# Nanobody mutations at the interface with an SMI1/KNR4 family protein

The nanobody covered a surface of strands and adjoining loops on its target, an SMI1/KNR4 family protein from Pasteurellaceae, where hydrophobic side chains lay among acidic and basic ones.

Target sequence: MESLRVYRDNGKIDISLINEFEKKMMVKLPSSYKYLISNHNFLRPENDVFDYVDLDGKINDRDICFLGYGEANPYNIYSKLELFPFYGDMKGIVPFGVSGNGDYICFDYRFLEVDEEPKVVLIYHDDYIQDADGTMNPVVNLVAKNFEEFIESLHD

Starting nanobody sequence: QVQLQESGGGLVQPGGSLRLSCAASGSITSRDVVGWYRQAPGKQREPVAISYDGDILNYAEPVKGRFTISRDNAQNKVYLQMNSLKPEDTAVYYCWLVDLSKKEASWGQGTQVTVSS

This is the structural model for those sequences.
């Protein structure tokens, strides 16, 4: 398993920018994520591919481009948050990356136990599941049990 | 490649219960996806329940509320508790494991479940 390699980033930022976002979203972001992105703002890993098993049991993959902080940029986390589908209906979901095809890589706080870190999930930008009362919900795919596992799983 | 062996199938009356067990030849790790598939006569094999490190990825709609997947890490076993069984649940049930780091799927030999009066 290879360590994370950086293809491109916008350098270091003051962690206070991330802490402001954390406070605004009323969540506790993983410390390893905050450390990583504060040193590699707008991170684009070289080994940027992760695998997952979709809801039908098929092995699939996506890439990740990390969202960033502070600068006017199409990948600014606040800009992507405003465009995130089901923003009002997906409470407890916090995007931290996007894939090349526009899917969202997110922290999932919806079912978090006390002192538990959020899971990493992939949300399809263009696919939905209708529940029994007719409400449309995004497809949410489990990717990793926490951020550390997610990073360790990245490959070329 | 992990070897998988199912047990616990059999004949049961409608409304009855069965518990399927799947023994893995090696440790089931946090990177492994495990699950159960079934194949009824003349039908394609379909997923029934899929789990990743204790989290449920999916249950097939016809079995929601009636079937429960679980695992025992100490014994390297995966279970499927099947309650309120119906004739349409009649199928060969296969244990299944995906090693995500190798992108490899392993299948058991299957165990017959027959729900009939």

Target V53, I59 and L142 supplied hydrophobic contacts, while target D51, K119 and E149 carried charges. Residues were numbered sequentially along each chain, without an antibody numbering scheme. All structures and outcomes were computational predictions, and none was verified experimentally. Each trial mutated the current lead, meaning the best nanobody so far, initially the starting sequence.

## CDR contacts across the target strands

Trial 1 combined D55N, L57Y and L100V. Binder D55 had touched target L142 and formed a salt bridge with K119, binder L57 had rested on target V53 and L142, and binder L100 on target Y52 and V53. The predicted effect was much weaker binding. No reliable complex was obtained, so the loss could not be traced to a particular contact or mutation.

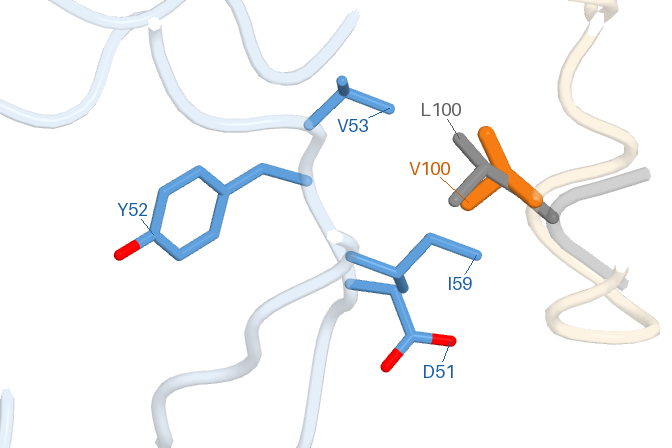
L100V is shown with the old side chain in gray, the new one in orange and target D51, Y52, V53 and I59 in blue. In every panel, a dashed line is a polar contact in that particular model; some don't hold up in repeat predictions, and the text doesn't count them.

Trial 2 introduced K103R in CDR3, where the lysine had lain against target D51. The variant was predicted to bind better and became the current lead. The arginine contacted target D51 and I59 and formed salt bridges with D51 and D61. Its longer reach and broad guanidinium group plausibly let it engage both carboxylates.

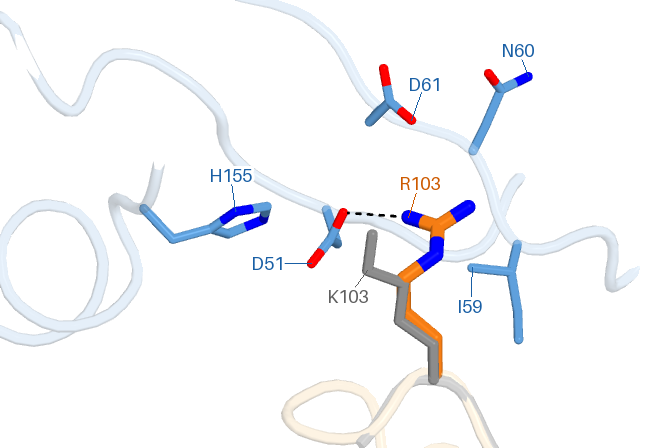
K103R is shown with target D51, I59, N60, D61 and H155.

Trial 3 joined V33W in CDR1 with V98A and L100M in CDR3. All three old residues had touched target V53, with V98 also reaching target I59 and L100 target D51 and Y52. With these mutations, modelled binding appeared enhanced, and all were carried forward. Binder W33 spanned target V53, L142 and V143, while M100 added target I59, which A98 only grazed. The nanobody shifted, bringing its I50 onto target L142 and losing, among other contacts, the salt bridge from D55 to target K119. Broader hydrophobic coverage may have outweighed the losses, although the individual contributions were not separated.

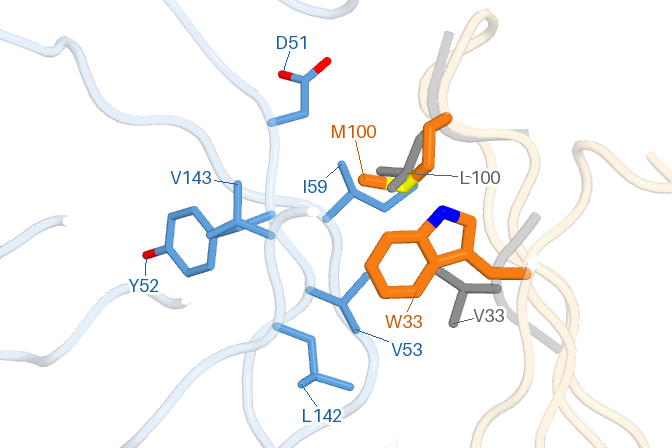
L100M and V33W are shown with target D51, Y52, V53, I59, L142 and V143.

## The hydrophobic patch around target L142

Trial 4 made N58S in CDR2, where the asparagine had only brushed target L142. The predicted effect was stronger binding, and the mutation was retained. The serine was just as marginal a contact, and binder P47 and D53 ceased to pack against target L55 and K145, respectively. These contacts did not explain the gain.

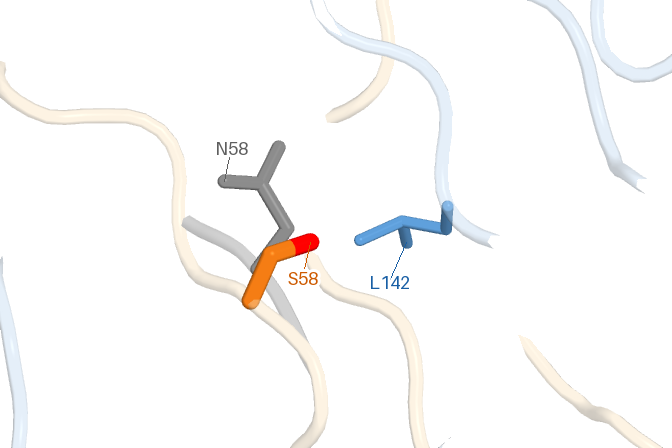
N58S is shown beside target L142.

Trial 5 tested W33F, replacing the tryptophan that covered target V53, L142 and V143. The variant was predicted to bind far worse. Phenylalanine kept the first two contacts but missed V143, suggesting that the patch needed the larger surface of the indole ring and that aromatic character alone was insufficient.

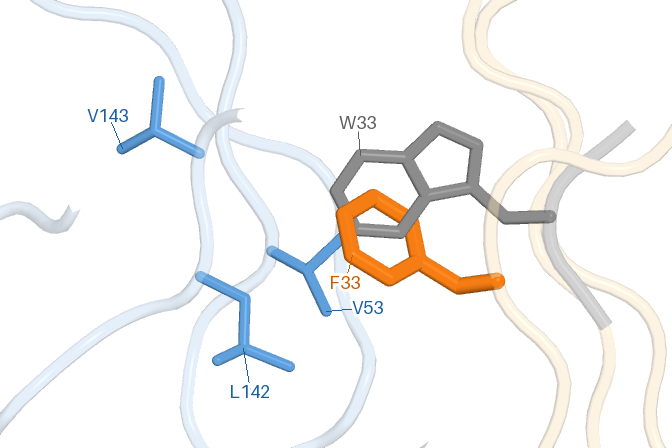
W33F is shown with target V53, L142 and V143.

Trial 6 introduced I50F in CDR2, where the isoleucine had packed against target L142. In its presence, computed binding appeared greatly diminished. The phenylalanine made no persistent target contact, perhaps because its rigid ring could not occupy the space that isoleucine had filled.

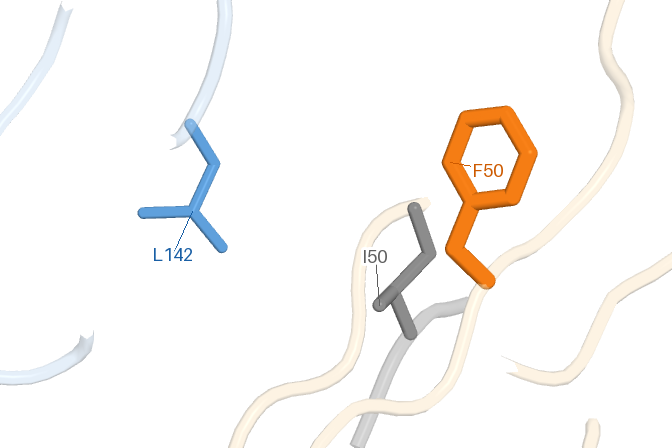
I50F is shown beside target L142.

Trial 7 combined I50P, S58L and D99G. Binder I50 had rested on target L142, with S58 grazing the same residue and D99, in CDR3, grazing target I59. The expected effect was much weaker binding. The nanobody could not be placed with confidence. Proline restricts a backbone and glycine loosens it, so altered CDR conformations were a possible but unconfirmed cause.

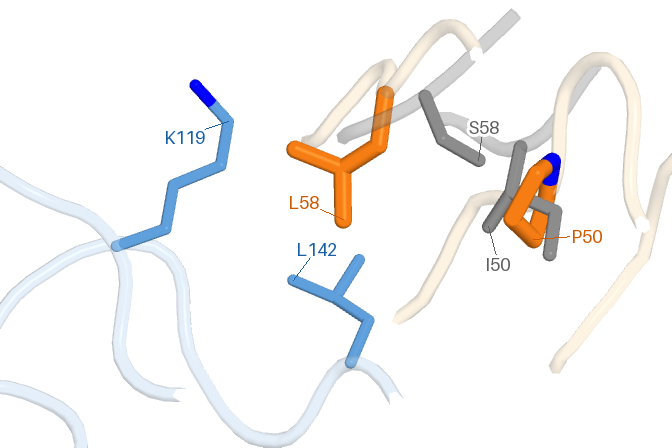
S58L and I50P are shown with target K119 and L142.

Trial 8 brought together S30D, W33V and M100R. Binder S30, in CDR1, had made no stable contact, whereas W33 had covered target V53, L142 and V143, and M100 had met target D51, Y52, V53 and I59. The variant bound far worse in the prediction. No dependable binding geometry emerged. Shrinking one hydrophobic side chain and replacing another with a charged one may have undermined the interface, although the added aspartate could also have contributed.

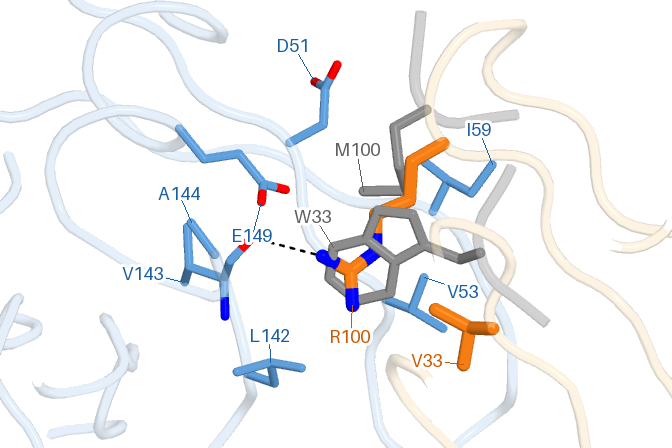
M100R and W33V are shown with target residues including D51, V53, I59, L142 and V143.

Trial 9 made I50A, shortening the side chain that lay against target L142. With alanine present, predicted binding appeared sharply diminished. Position 50 lost steady contact with the target, presumably because a methyl group was too short, and new packing between binder A98 and target I59 did not compensate.

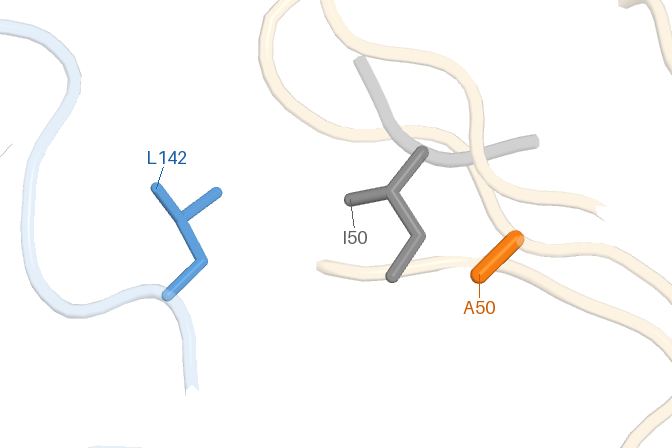
I50A is shown next to target L142.

Trial 10 tested I50L at the same contact with target L142. The computed effect was weaker binding, a milder loss than with alanine or phenylalanine. Leucine only skimmed L142. Because leucine and isoleucine are isomers, the result suggested that branching mattered here as well as size.

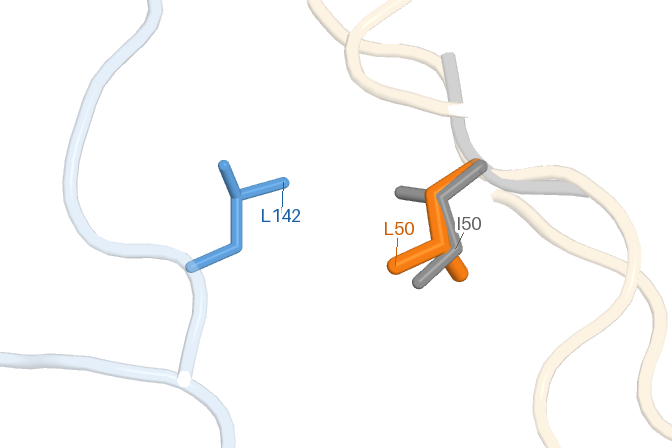
I50L is shown with target L142.

## The charged borders and target I59

Trial 11 introduced R103L, replacing an arginine that had touched target I59 and formed salt bridges with target D51 and D61. The variant was expected to bind worse. Leucine still lay against D51 but could form neither salt bridge, which probably accounted for the decline.

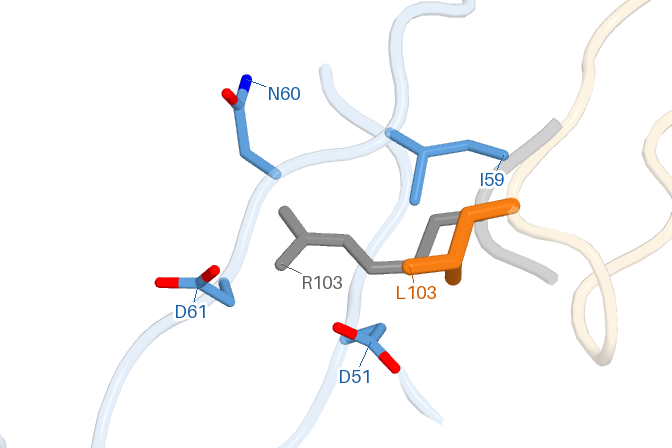
R103L is shown with target D51, I59, N60 and D61.

Trial 12 paired Y52V in CDR2 with A105V in CDR3. Binder Y52 had contacted target K145 and hydrogen-bonded to E149, while binder A105 had lightly touched target G57 and I59. With both mutations, modelled binding appeared enhanced, and this variant became the current lead. V52 retained the contact with target K145, and V105 settled against target I59. Binder M100 and W107 lost their contacts with target Y52 and G57, respectively. Closer packing on I59 may have offset these losses and the missing hydrogen bond, but neither mutation was tested alone.

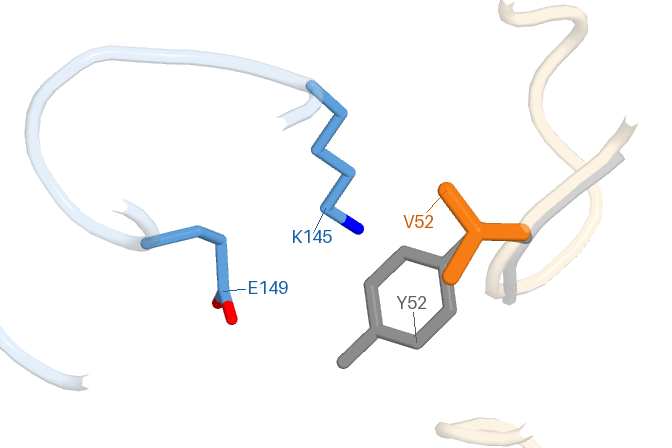
Y52V is shown with target K145 and E149.

Trial 13 tested L57Y by itself. This CDR2 leucine had packed against target K119, L142 and K145, with a backbone hydrogen bond to K119. The predicted effect was much weaker binding. Tyrosine scarcely reached K119, and binder I50 and V52 lost their contacts with target L142 and K145, although M100 regained target Y52. The bulky ring seemed to disturb the seating of neighbouring CDR2 residues, which might also have contributed in trial 1.

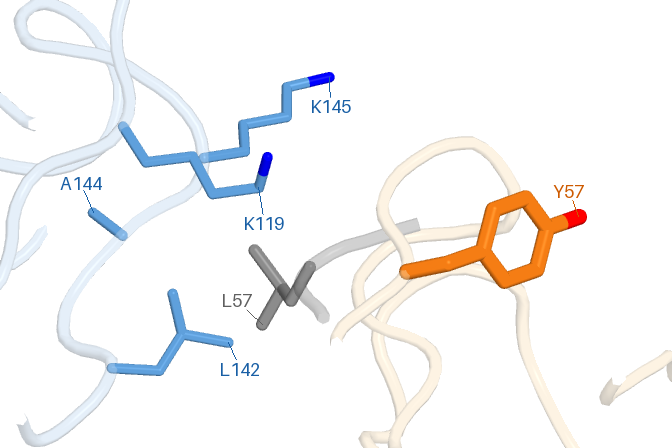
L57Y is shown with target K119, L142, A144 and K145.

Trial 14 made V105L, enlarging the side chain that rested on target I59. The variant was computed to bind worse. Leucine maintained that contact, and binder M100 again reached target Y52, so the contacts offered no clear explanation. The more compact valine may simply have fitted better.

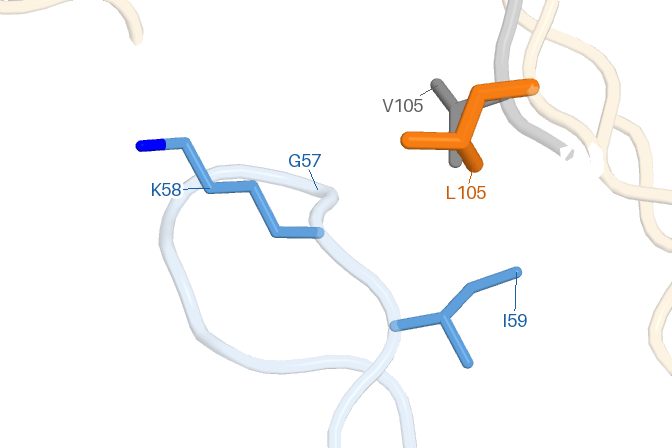
V105L is shown with target G57, K58 and I59.

## Aromatic contacts and their flanks

Trial 15 combined W33F, D53F and W96F, one in each CDR. Binder W33 had covered target V53, L142 and V143, and binder D53 had formed a salt bridge with target K145. Binder W96 had touched target V53 and G57 and hydrogen-bonded to the G57 backbone. With the three phenylalanines, predicted binding appeared greatly diminished. F33 reached only target V53, F53 lay along target L142 to K145 without a salt bridge, and F96 kept its packing but lacked the hydrogen bond. Framework Y37 gained contacts with target L55 to G57, while binder I50, V52 and L57 lost packing. The new contacts apparently did not replace the old, although W33F alone had already caused a large predicted loss.

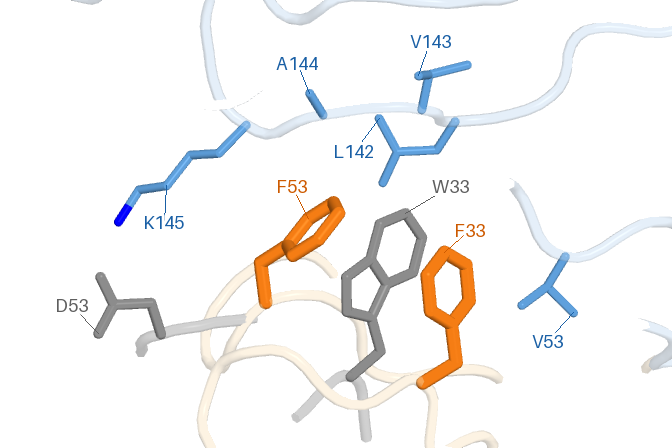
W33F and D53F are shown with target V53, L142, V143, A144 and K145.

Trial 16 reversed a charge with R103E. In the current lead, the arginine had formed a salt bridge with target D51 and a hydrogen bond with target H155. The expected effect was weaker binding. Glutamate remained against D51, placing two negative charges close together and probably turning attraction into repulsion.

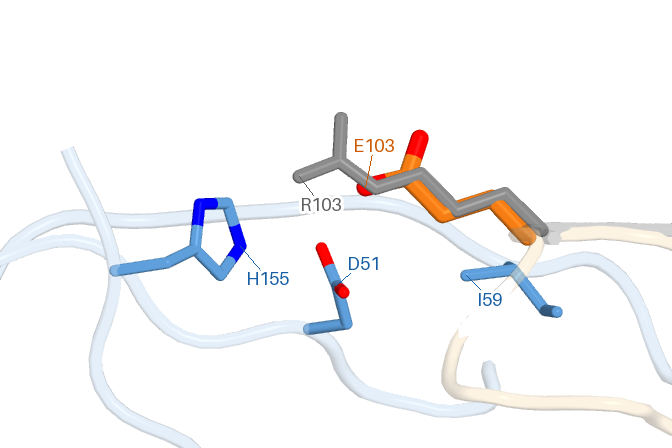
R103E is shown with target D51, I59 and H155.

Trial 17 introduced L57M at the leucine that contacted target K119, L142 and K145. The variant was predicted to bind about equally well, and the current lead kept its leucine. Methionine touched the same residues plus target A144, and the backbone hydrogen bond to K119 now came from binder I56. A flexible hydrophobic chain seemed to be accommodated where the tyrosine ring had not been.

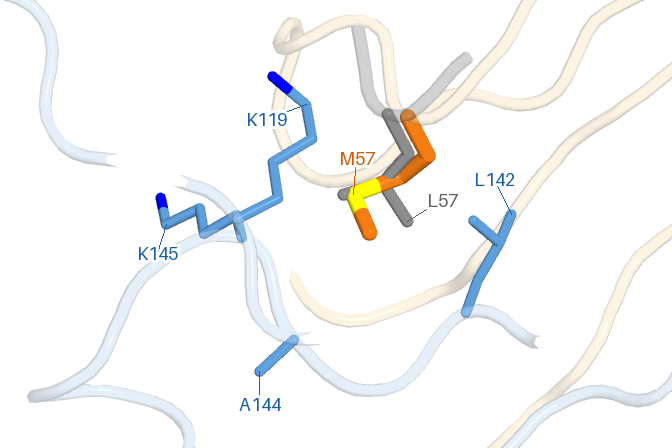
L57M is shown with target K119, L142, A144 and K145.

Trial 18 paired R31Y with R103T. Binder R31, in CDR1, had formed a salt bridge with target E149, and R103 had engaged target D51 and H155. With both mutations present, modelled binding appeared diminished. Y31 had no lasting contact, and T103 touched only target I59. Binder D53 also came near the like-charged target E149, and binder V52 left target K145. Loss of the two salt bridges was a plausible cause, though their shares could not be assigned.

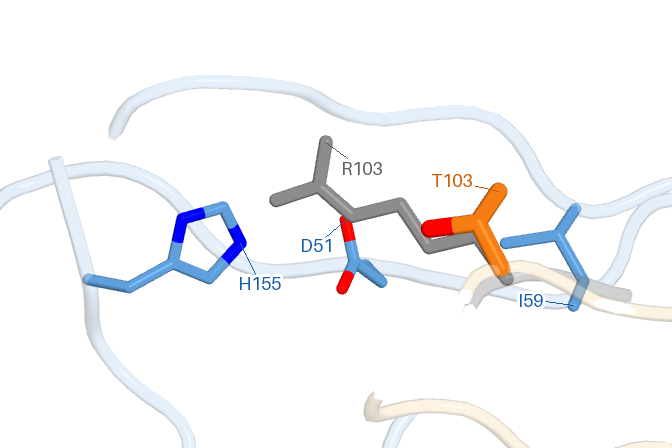
R103T is shown with target D51, I59 and H155.

## The whole interface

The best design was the lead from trial 12, which carried V33W, Y52V, N58S, V98A, L100M, K103R and A105V. It was predicted to bind far better than the starting nanobody, and its interface was modelled with confidence.

Final nanobody sequence: QVQLQESGGGLVQPGGSLRLSCAASGSITSRDWVGWYRQAPGKQREPVAISVDGDILSYAEPVKGRFTISRDNAQNKVYLQMNSLKPEDTAVYYCWLADMSKREVSWGQGTQVTVSS

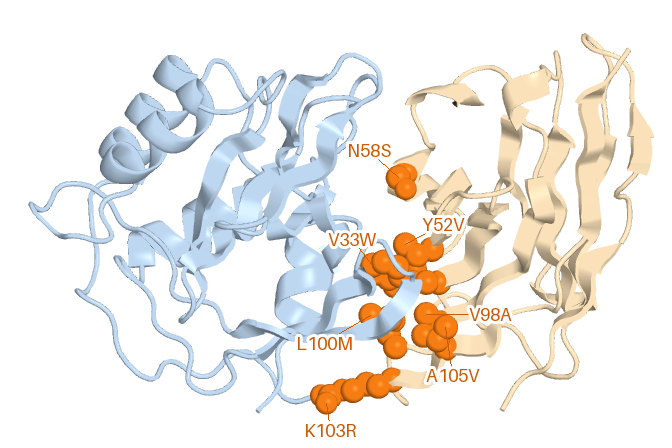
The final complex is shown with the target in pale blue, the binder in pale orange and the side chains that differ from the start as orange spheres.

The predictions favored closely fitted hydrophobic side chains over target V53, L142 and V143. On the binder, this meant tryptophan at 33, isoleucine at 50, and leucine or methionine at 57. Binder W96 added packing and a backbone hydrogen bond at target G57, while M100 and the compact V105 covered target I59, although positions 96 and 100 were varied only in combinations. Serine was favored over asparagine at binder position 58 for no evident structural reason.

Around these contacts, the predictions favored complementary charges, most clearly arginine at binder position 103 facing target D51. The best design also paired binder R31 with target E149, and binder D53 and D55 with target K145. The changes to avoid were a smaller side chain at 33, a different size or branching at 50, tyrosine at 57, leucine at 105, and a neutral or acidic residue at 103.